# Editing an antibody Fv against a DUF2635 domain-containing protein

The starting design was an antibody Fv that could not be placed with confidence on its target, a DUF2635 domain-containing protein from Enterobacteriaceae. All structures and binding outcomes here were predicted by a model, and none was measured in an experiment.

Target sequence: MIKHITPARPDLRVRKQNGDLLAAGGEPLQVNAWWYRREAQGDVIMTEVKKGTASTDSGTQKRTGGEK

Starting design: VH: QVQLVQSGAEVKKPGASVKVSCKASGYTFTSYAINWMRQAPGQGLEWMGWILPKYGVPTYADKFQGRVTFTLDTSISTAYMELSRLRSDDTAVYYCARDVLRKRLSFIDKWGQGTLVTVSS VL: DVVMTQSPLSLPVTLGQPASISCRSSQSLVDNDGNNRLHWYLQKPGQSPQLLIYLGSNRYWGVPDRFSGSGSGTDFTLKISRVEAEDVGVYYCMQNLDDHFTFGQGTKLEIK

In silico complex, binder last:
């Protein structure tokens, strides 16, 4: 299952399981135990991945998931 | 008050399985993780893994991968640990423990009373 | 996995004297928010472990103020300013920086 996974705050540095930093605007990722725990801890927000039904514009956009 | 009450002691033969229960009370069961640890006689604590009751998603320590299963019955606020293909060196006290997940913090704060599992031929 | 090393493994102490327990990790325990993911537990004889110190230096609710934690990164210390009879047991440090938690070997505190 793929979800759009975004840092809970714009300034929060969230590491992926492979060590890379999660994009500040989020990225589509396979949900697993690692991401469920980050969500439970308040490190990330998971949202539905948008499927382009009207893809008139190109490019994947980063999404900022803010939480104070 | 927060309580984690575990099932009673078990005696098993090598090759069998054991299932230990851990009933939680005094808090919202789905808001905290449950960790499982064990302690062999005279030895230190060993982490076995955790489960997130909100999602039913477990993580297992590498040593136990393939032999241990964590399950839940959220309707009675109970977590279960099942260890299969038991060996004599699985003789230990098994603990469940609550893991606080607040404001990007995590730490184990409350432990069950422990369940002695004895594996002998 | 992160290796946690405690010293000493055995700690005989005279009542009323200070005690100090060291815990060293094989890698930094500093998380994304700058917190040290290191915690201290006491297991009294015949009891389940109980939390003393979380995130390096924070006393858990109900823990007497004679217990203190310090250190950062890879080197951590638990201190007891004046040992009481009820402090007897085995002390463990534990790290939970990632999803695979590890404990130190334990330090057995006894009254000599």
């Amino acid at each position: 299952m793929i979800k759009h996974i975004t840092p809970a705050r714009p300034d929060l540095r969230v590491r992926k399981q492979n060590g890379d930093l999660l994009a500040a605007g989020g990225e589509p990722l396979q949900v697993n135990a690692w991401w469920y725990r980050r969500e439970a801890q308040g490190d990330v927000i998971m949202t539905e991945v948008k499927k382009g039904t009207a893809s008139t514009d190109s490019g994947t956009q980063k999404r900022t998931g803010g939480e104070k | 008050q927060v309580q984690l009450v575990q099932s009673g002691a078990e005696v098993k033969k090598p090759g069998a399985s054991v299932k230990v229960s851990c009933k939680a009370s005094g808090y919202t069961f789905t808001s905290y993780a449950i960790n499982w640890m064990r302690q062999a006689p005279g030895q230190g604590l060993e982490w076995m893994g955790w489960i997130l009751p909100k999602y039913g998603v477990p993580t297992y320590a590498d040593k136990f991968q393939g032999r241990v299963t964590f399950t839940l019955d959220t309707s009675i606020s109970t977590a279960y640990m099942e260890l299969s293909r038991l060996r004599s060196d699985d003789t230990a006290v098994y603990y469940c423990a609550r893991d606080v997940l607040r404001k990007r913090l995590s730490f184990i704060d409350k432990w069950g009373q422990g369940t002695l599992v004895t594996v002998s031929s | 996995d992160v290796v946690m090393t405690q010293s000493p493994l055995s700690l005989p102490v005279t009542l009323g004297q200070p005690a100090s327990i060291s815990c060293r990790s094989s890698q930094s325990l500093v998380d994304n928010d700058g917190n040290n993911r290191l915690h201290w537990y006491l297991q009294k004889p015949g009891q389940s472990p109980q939390l003393l110190i979380y995130l390096g230096s924070n006393r858990y609710w109900g823990v007497p103020d004679r217990f203190s934690g310090s250190g950062s990164g890879t080197d951590f210390t638990l201190k007891i300013s004046r040992v009481e009879a009820e402090d007897v047991g085995v002390y463990y440090c534990m790290q939970n920086l990632d999803d695979h938690f590890t404990f130190g070997q334990g330090t057995k505190l006894e009254i000599k």

Binder residues are marked HC (heavy chain) or LC (light chain), and numbering runs sequentially along each chain rather than following an antibody scheme. Each trial was built on, and compared with, the best design so far, called the incumbent.

Trial 1. HC Y55E/L101P put an acid in place of a CDR-H2 aromatic ring and a proline in CDR-H3, at positions with no reliable contacts. Predicted binding was weaker than for the starting design. The variant had no dependable placement either, so contacts could not explain the result, and neither edit could be blamed alone.

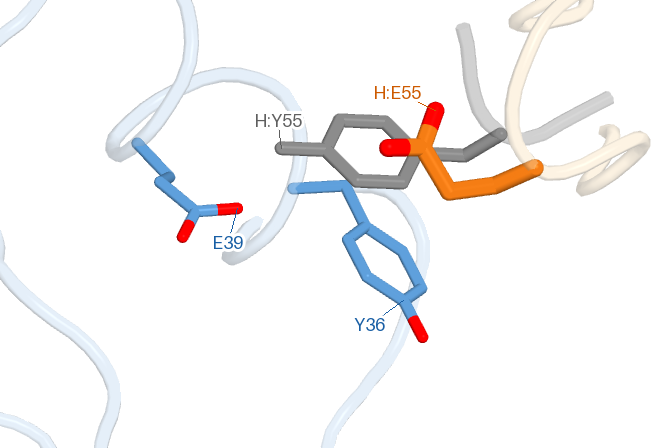
HC Y55E is shown with target Y36 and E39, with the old side chain in gray, the new one in orange and target residues in blue. Here and below, any dashes link polar atoms that lie close in one sampled model; only those that persist from model to model count as bonds in the text.

Trial 2. HC L101S and LC D99W exchanged a CDR-H3 leucine for a small polar residue and a CDR-L3 acid for a bulky aromatic one. What the old residues touched was unknown. The pair underperformed in silico. Its position on the target remained uncertain, leaving open whether lost nonpolar surface, lost charge or added bulk mattered.

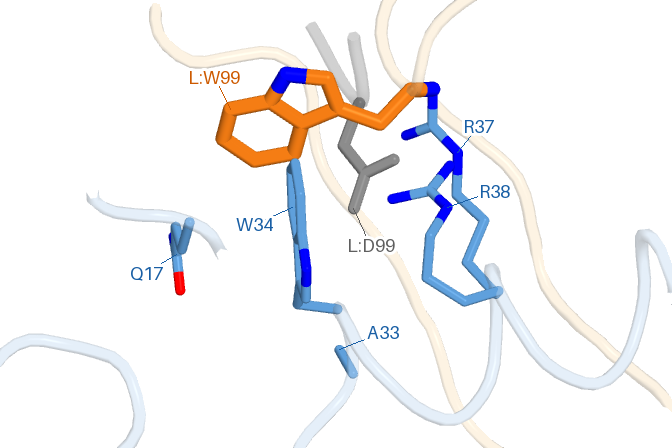
LC D99W is shown with target Q17, A33, W34, R37 and R38.

Trial 3. LC F101Q replaced a CDR-L3 phenylalanine, whose partners were undefined, with a polar amide. The edit was predicted to impair binding. No trustworthy complex emerged to show why.

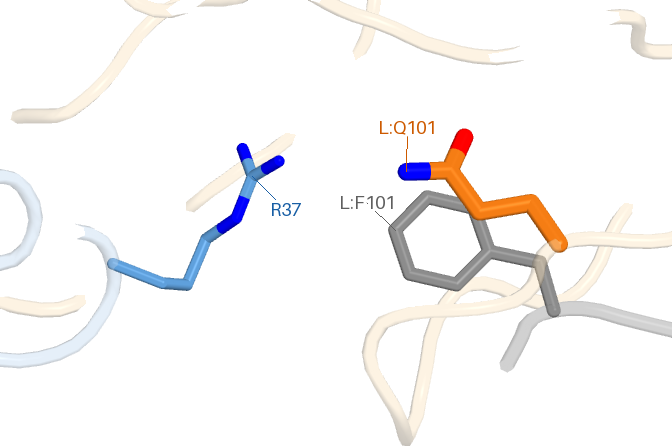
LC F101Q is shown with target R37.

Trial 4. HC W50D swapped a large CDR-H2 tryptophan, also without assignable contacts, for a short acid. Predicted binding was essentially unchanged, and the starting design remained the incumbent. Because neither version settled convincingly on the target, the tie said little about this position's role in a formed interface.

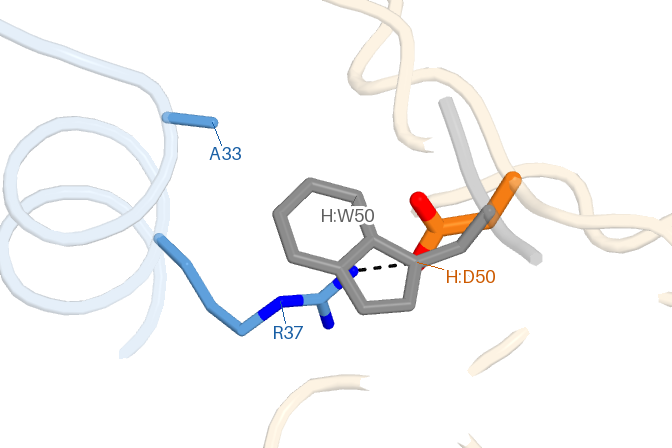
HC W50D is shown with target A33 and R37.

Trial 5. HC K103H put an imidazole ring in place of a flexible CDR-H3 lysine with no established partners. The variant outperformed the starting design in silico and became the incumbent. The Fv now had a well-defined placement: HC H103 hydrogen-bonded to target R9 and D43 and rested against both and target L12, while its backbone bonded to that of target Q41. Histidine probably suited this spot because it can both donate and accept hydrogen bonds, without bringing lysine's full positive charge close to an arginine.

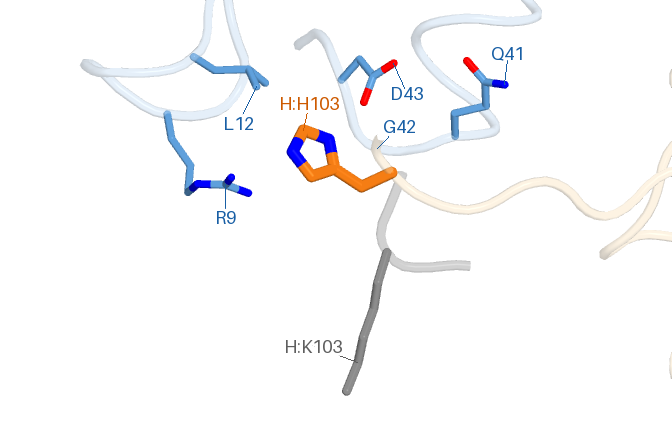
HC K103H is shown with target R9, L12, Q41, G42 and D43.

Trial 6. HC H103I replaced that histidine, which engaged target R9, L12, Q41 and D43, with a branched hydrocarbon. It scored below the incumbent. Isoleucine kept the backbone bond to target Q41 and lay against target G42, but the histidine's other contacts vanished, and LC D99 stopped packing against target R37. The site appeared to need polar groups that isoleucine could not supply.

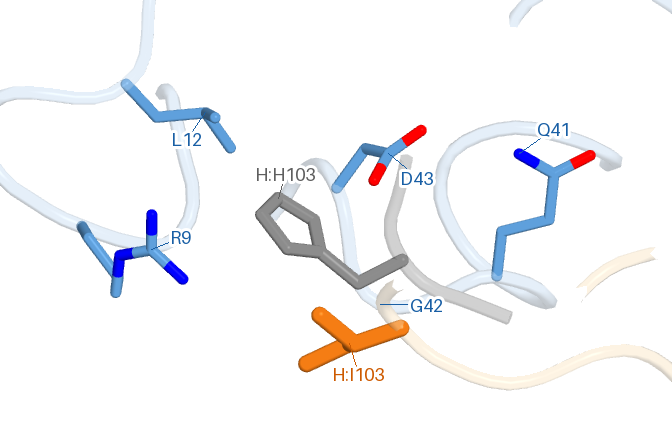
HC H103I is shown with target R9, L12, Q41, G42 and D43.

Trial 7. LC N32D turned a CDR-L1 amide that leaned on target R15 into an acid of similar shape. This was predicted to improve binding, and the edit was carried forward. LC D32 lay against target R13 and R15 and formed salt bridges with them, although packing between LC D99 and target R37 was lost. Charge complementarity was the likely reason, since the edit added a negative charge beside arginines with almost no change in size.

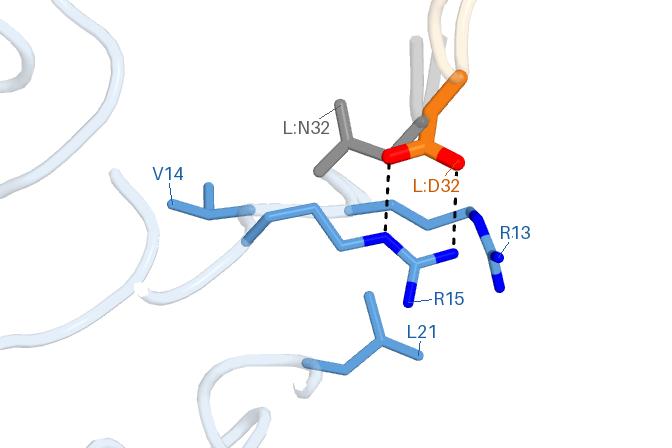
LC N32D is shown with target R13, V14, R15 and L21.

Trial 8. HC P58A/R102L changed a CDR-H2 proline that grazed target A33 and a CDR-H3 arginine that only just reached target Q41. Predicted binding was stronger, and both edits joined the incumbent. HC A58 stayed peripheral, while hydrogen bonds involving backbone atoms now linked HC L102 and L105 to target Q41, and HC R104 to target D43. HC R104 also settled against target L12, whereas HC L101 lost its packing with target R37 and HC H103 its backbone bond to target Q41. CDR-H3 may have found a better seat, but neither edit was tried alone, so the credit could not be divided.

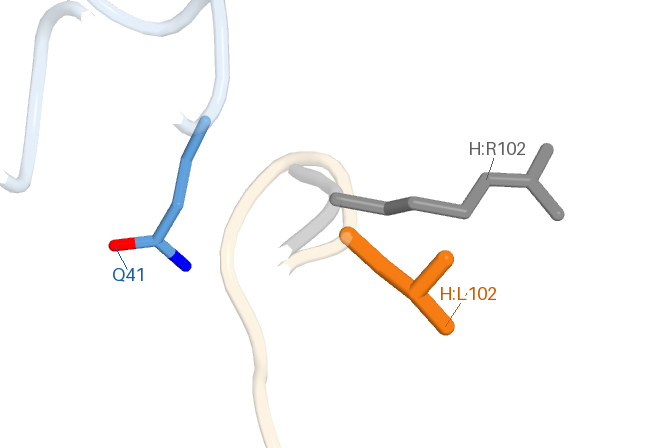
HC R102L is shown with target Q41.

Trial 9. HC D99N/L101D moved a negative charge along CDR-H3, neutralizing the aspartate paired with target R37 and replacing the leucine that lay against target Q41. The variant scored far below the incumbent and could no longer be placed reliably. Losing the salt bridge and putting an acid where a nonpolar side chain had packed were both plausible causes, which this trial could not separate.

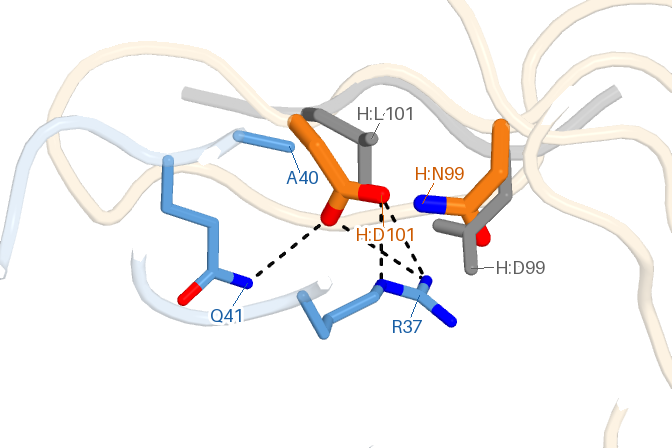
HC D99N/L101D is shown with target R37, A40 and Q41.

Trial 10. HC W50Q substituted glutamine for the tryptophan that covered target A33 and R37. The edit was predicted to diminish binding sharply. Glutamine hydrogen-bonded to target R37, and HC L101 regained contact with that arginine, but the ring's packing was gone, along with the bonds from HC L102 to target Q41 and HC R104 to target D43. A broad ring probably served this helix better than a polar contact. The tie in trial 4 may have reflected a design with no settled interface to lose.

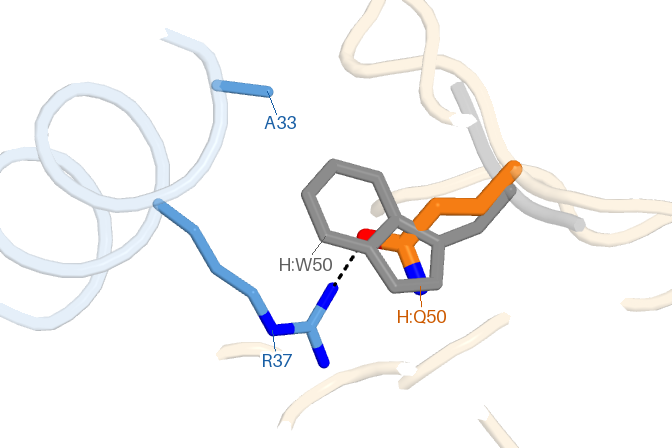
HC W50Q is shown with target A33 and R37.

Trial 11. HC A33D introduced an acid at a CDR-H1 alanine that lightly brushed target R37. Predicted binding was much weaker, even though salt bridges formed from HC D33 to target R37 and from HC R104 to target D43. HC H103 recovered its backbone bond to target Q41, but HC L102 lost its bond there, and HC H103 and R104 lost hydrogen bonds to target D43. Target R37 already had acidic partners in HC D99 and LC D99, so another may have crowded like charges together and disturbed CDR-H3.

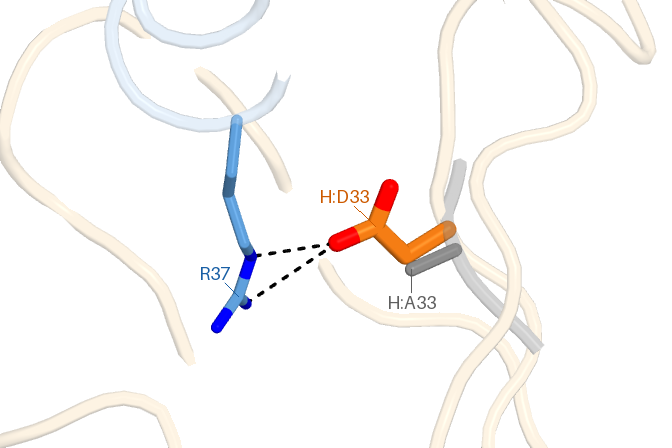
HC A33D is shown with target R37.

Trial 12. HC L101V shortened the leucine resting on target Q41 while keeping it nonpolar. It underperformed by a wide margin in silico. Valine merely skimmed target R37, A40 and Q41. HC R104 gained a salt bridge to target D43, but HC Y55 lost its packing with target A40, HC H103 its packing with target L12, and HC L102 its bond to target Q41. Leucine's reach seemed to support the surrounding contacts, a reading consistent with the paired trials that put proline, serine or aspartate here.

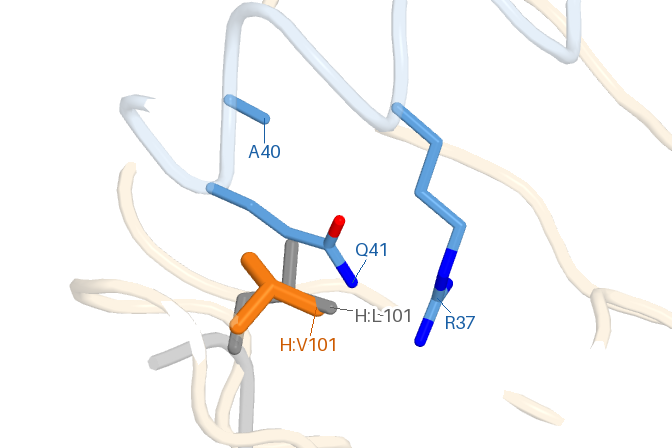
HC L101V is shown with target R37, A40 and Q41.

Trial 13. HC V57N/A58W altered a CDR-H2 valine nestled against target A33 and Y36, and the neighbouring alanine at the fringe of target A33. Together the edits were predicted to impair binding severely. The new residues kept much the same contacts, but the Fv shifted, separating HC H103 from target L12 and breaking the bond from HC R104 to the backbone of target R13. Added polarity or bulk in CDR-H2 may thus have exacted its cost in another loop, though neither edit was isolated.

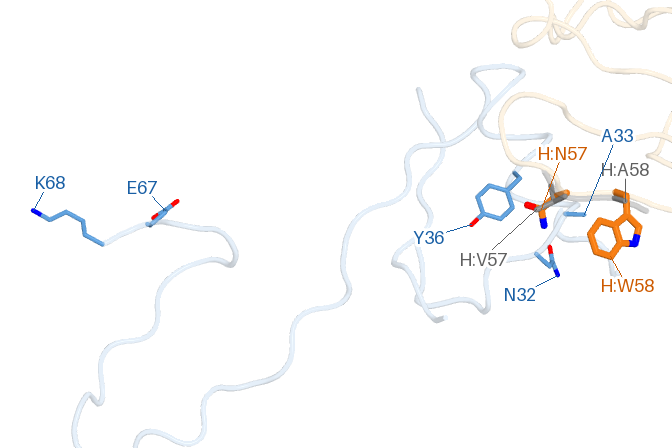
HC V57N/A58W is shown with target N32, A33, Y36, E67 and K68.

Trial 14. LC D99I placed a hydrocarbon where an aspartate had touched target W34 and formed salt bridges with target R37 and R38. The variant scored below the incumbent. Isoleucine packed against target A33 and W34 but could not pair with the arginines. Elsewhere, HC R104 and LC D32 gained contacts while HC L102 and H103 lost some. The extra packing apparently did not repay the missing charge.

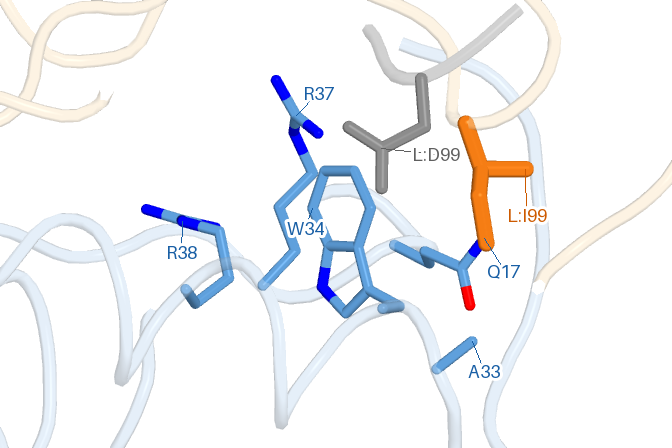
LC D99I is shown with target Q17, A33, W34, R37 and R38.

Trial 15. HC T59Q and LC D99K lengthened a CDR-H2 residue in marginal contact with target A33 and reversed the charge of the aspartate beside target W34, R37 and R38. Predicted binding was far weaker. HC Q59 remained marginal, and LC K99 still met target W34 but made no salt bridges. Repulsion between lysine and the arginines was a reasonable inference, in keeping with trials 2 and 14, although HC T59Q could have contributed.

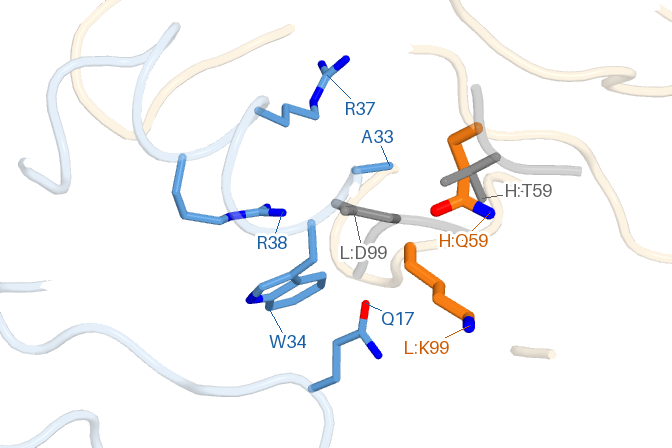
HC T59Q and LC D99K are shown with target Q17, A33, W34, R37 and R38.

The best design overall came from trial 8 and carried HC P58A/R102L/K103H and LC N32D. It scored far above the starting design in silico and had a confidently modelled interface.

Final design: VH: QVQLVQSGAEVKKPGASVKVSCKASGYTFTSYAINWMRQAPGQGLEWMGWILPKYGVATYADKFQGRVTFTLDTSISTAYMELSRLRSDDTAVYYCARDVLLHRLSFIDKWGQGTLVTVSS VL: DVVMTQSPLSLPVTLGQPASISCRSSQSLVDDDGNNRLHWYLQKPGQSPQLLIYLGSNRYWGVPDRFSGSGSGTDFTLKISRVEAEDVGVYYCMQNLDDHFTFGQGTKLEIK

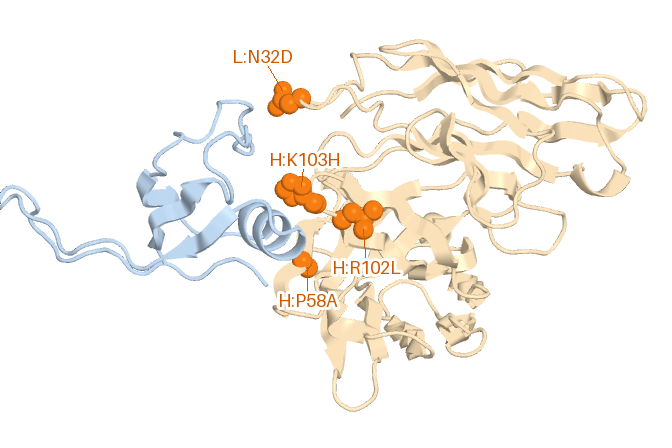
The whole final complex is shown with the target in pale blue, the binder in pale orange and the side chains that differ from the start as orange spheres.

On the target's helical face, the predictions favored sizeable aromatic and aliphatic side chains together with well-placed acids. HC W50, L52, Y55 and V57 covered target A33, Y36, R37 and A40, with HC Y55 also hydrogen-bonding to target E39, and leucine was preferred at HC 101 against target Q41. Target R37 was the hub, receiving salt bridges from HC D99 and LC D99 and a hydrogen bond from HC S106. LC D99 also paired with target R38.

Along the target's loops, the predictions favored histidine at HC 103 for target R9, L12 and D43, and an acid at LC 32 for target R15. They also favored a CDR-H3 conformation that let HC L102, R104 and L105 make backbone-mediated hydrogen bonds with target Q41 and D43. They argued against removing the acid at position 99 of either chain, shrinking HC W50 or L101 in the formed interface, adding an acid at HC 33, or combining a polar HC 57 with a bulky HC 58. A new salt bridge or hydrogen bond was no guarantee of stronger predicted binding when the surrounding contacts gave way.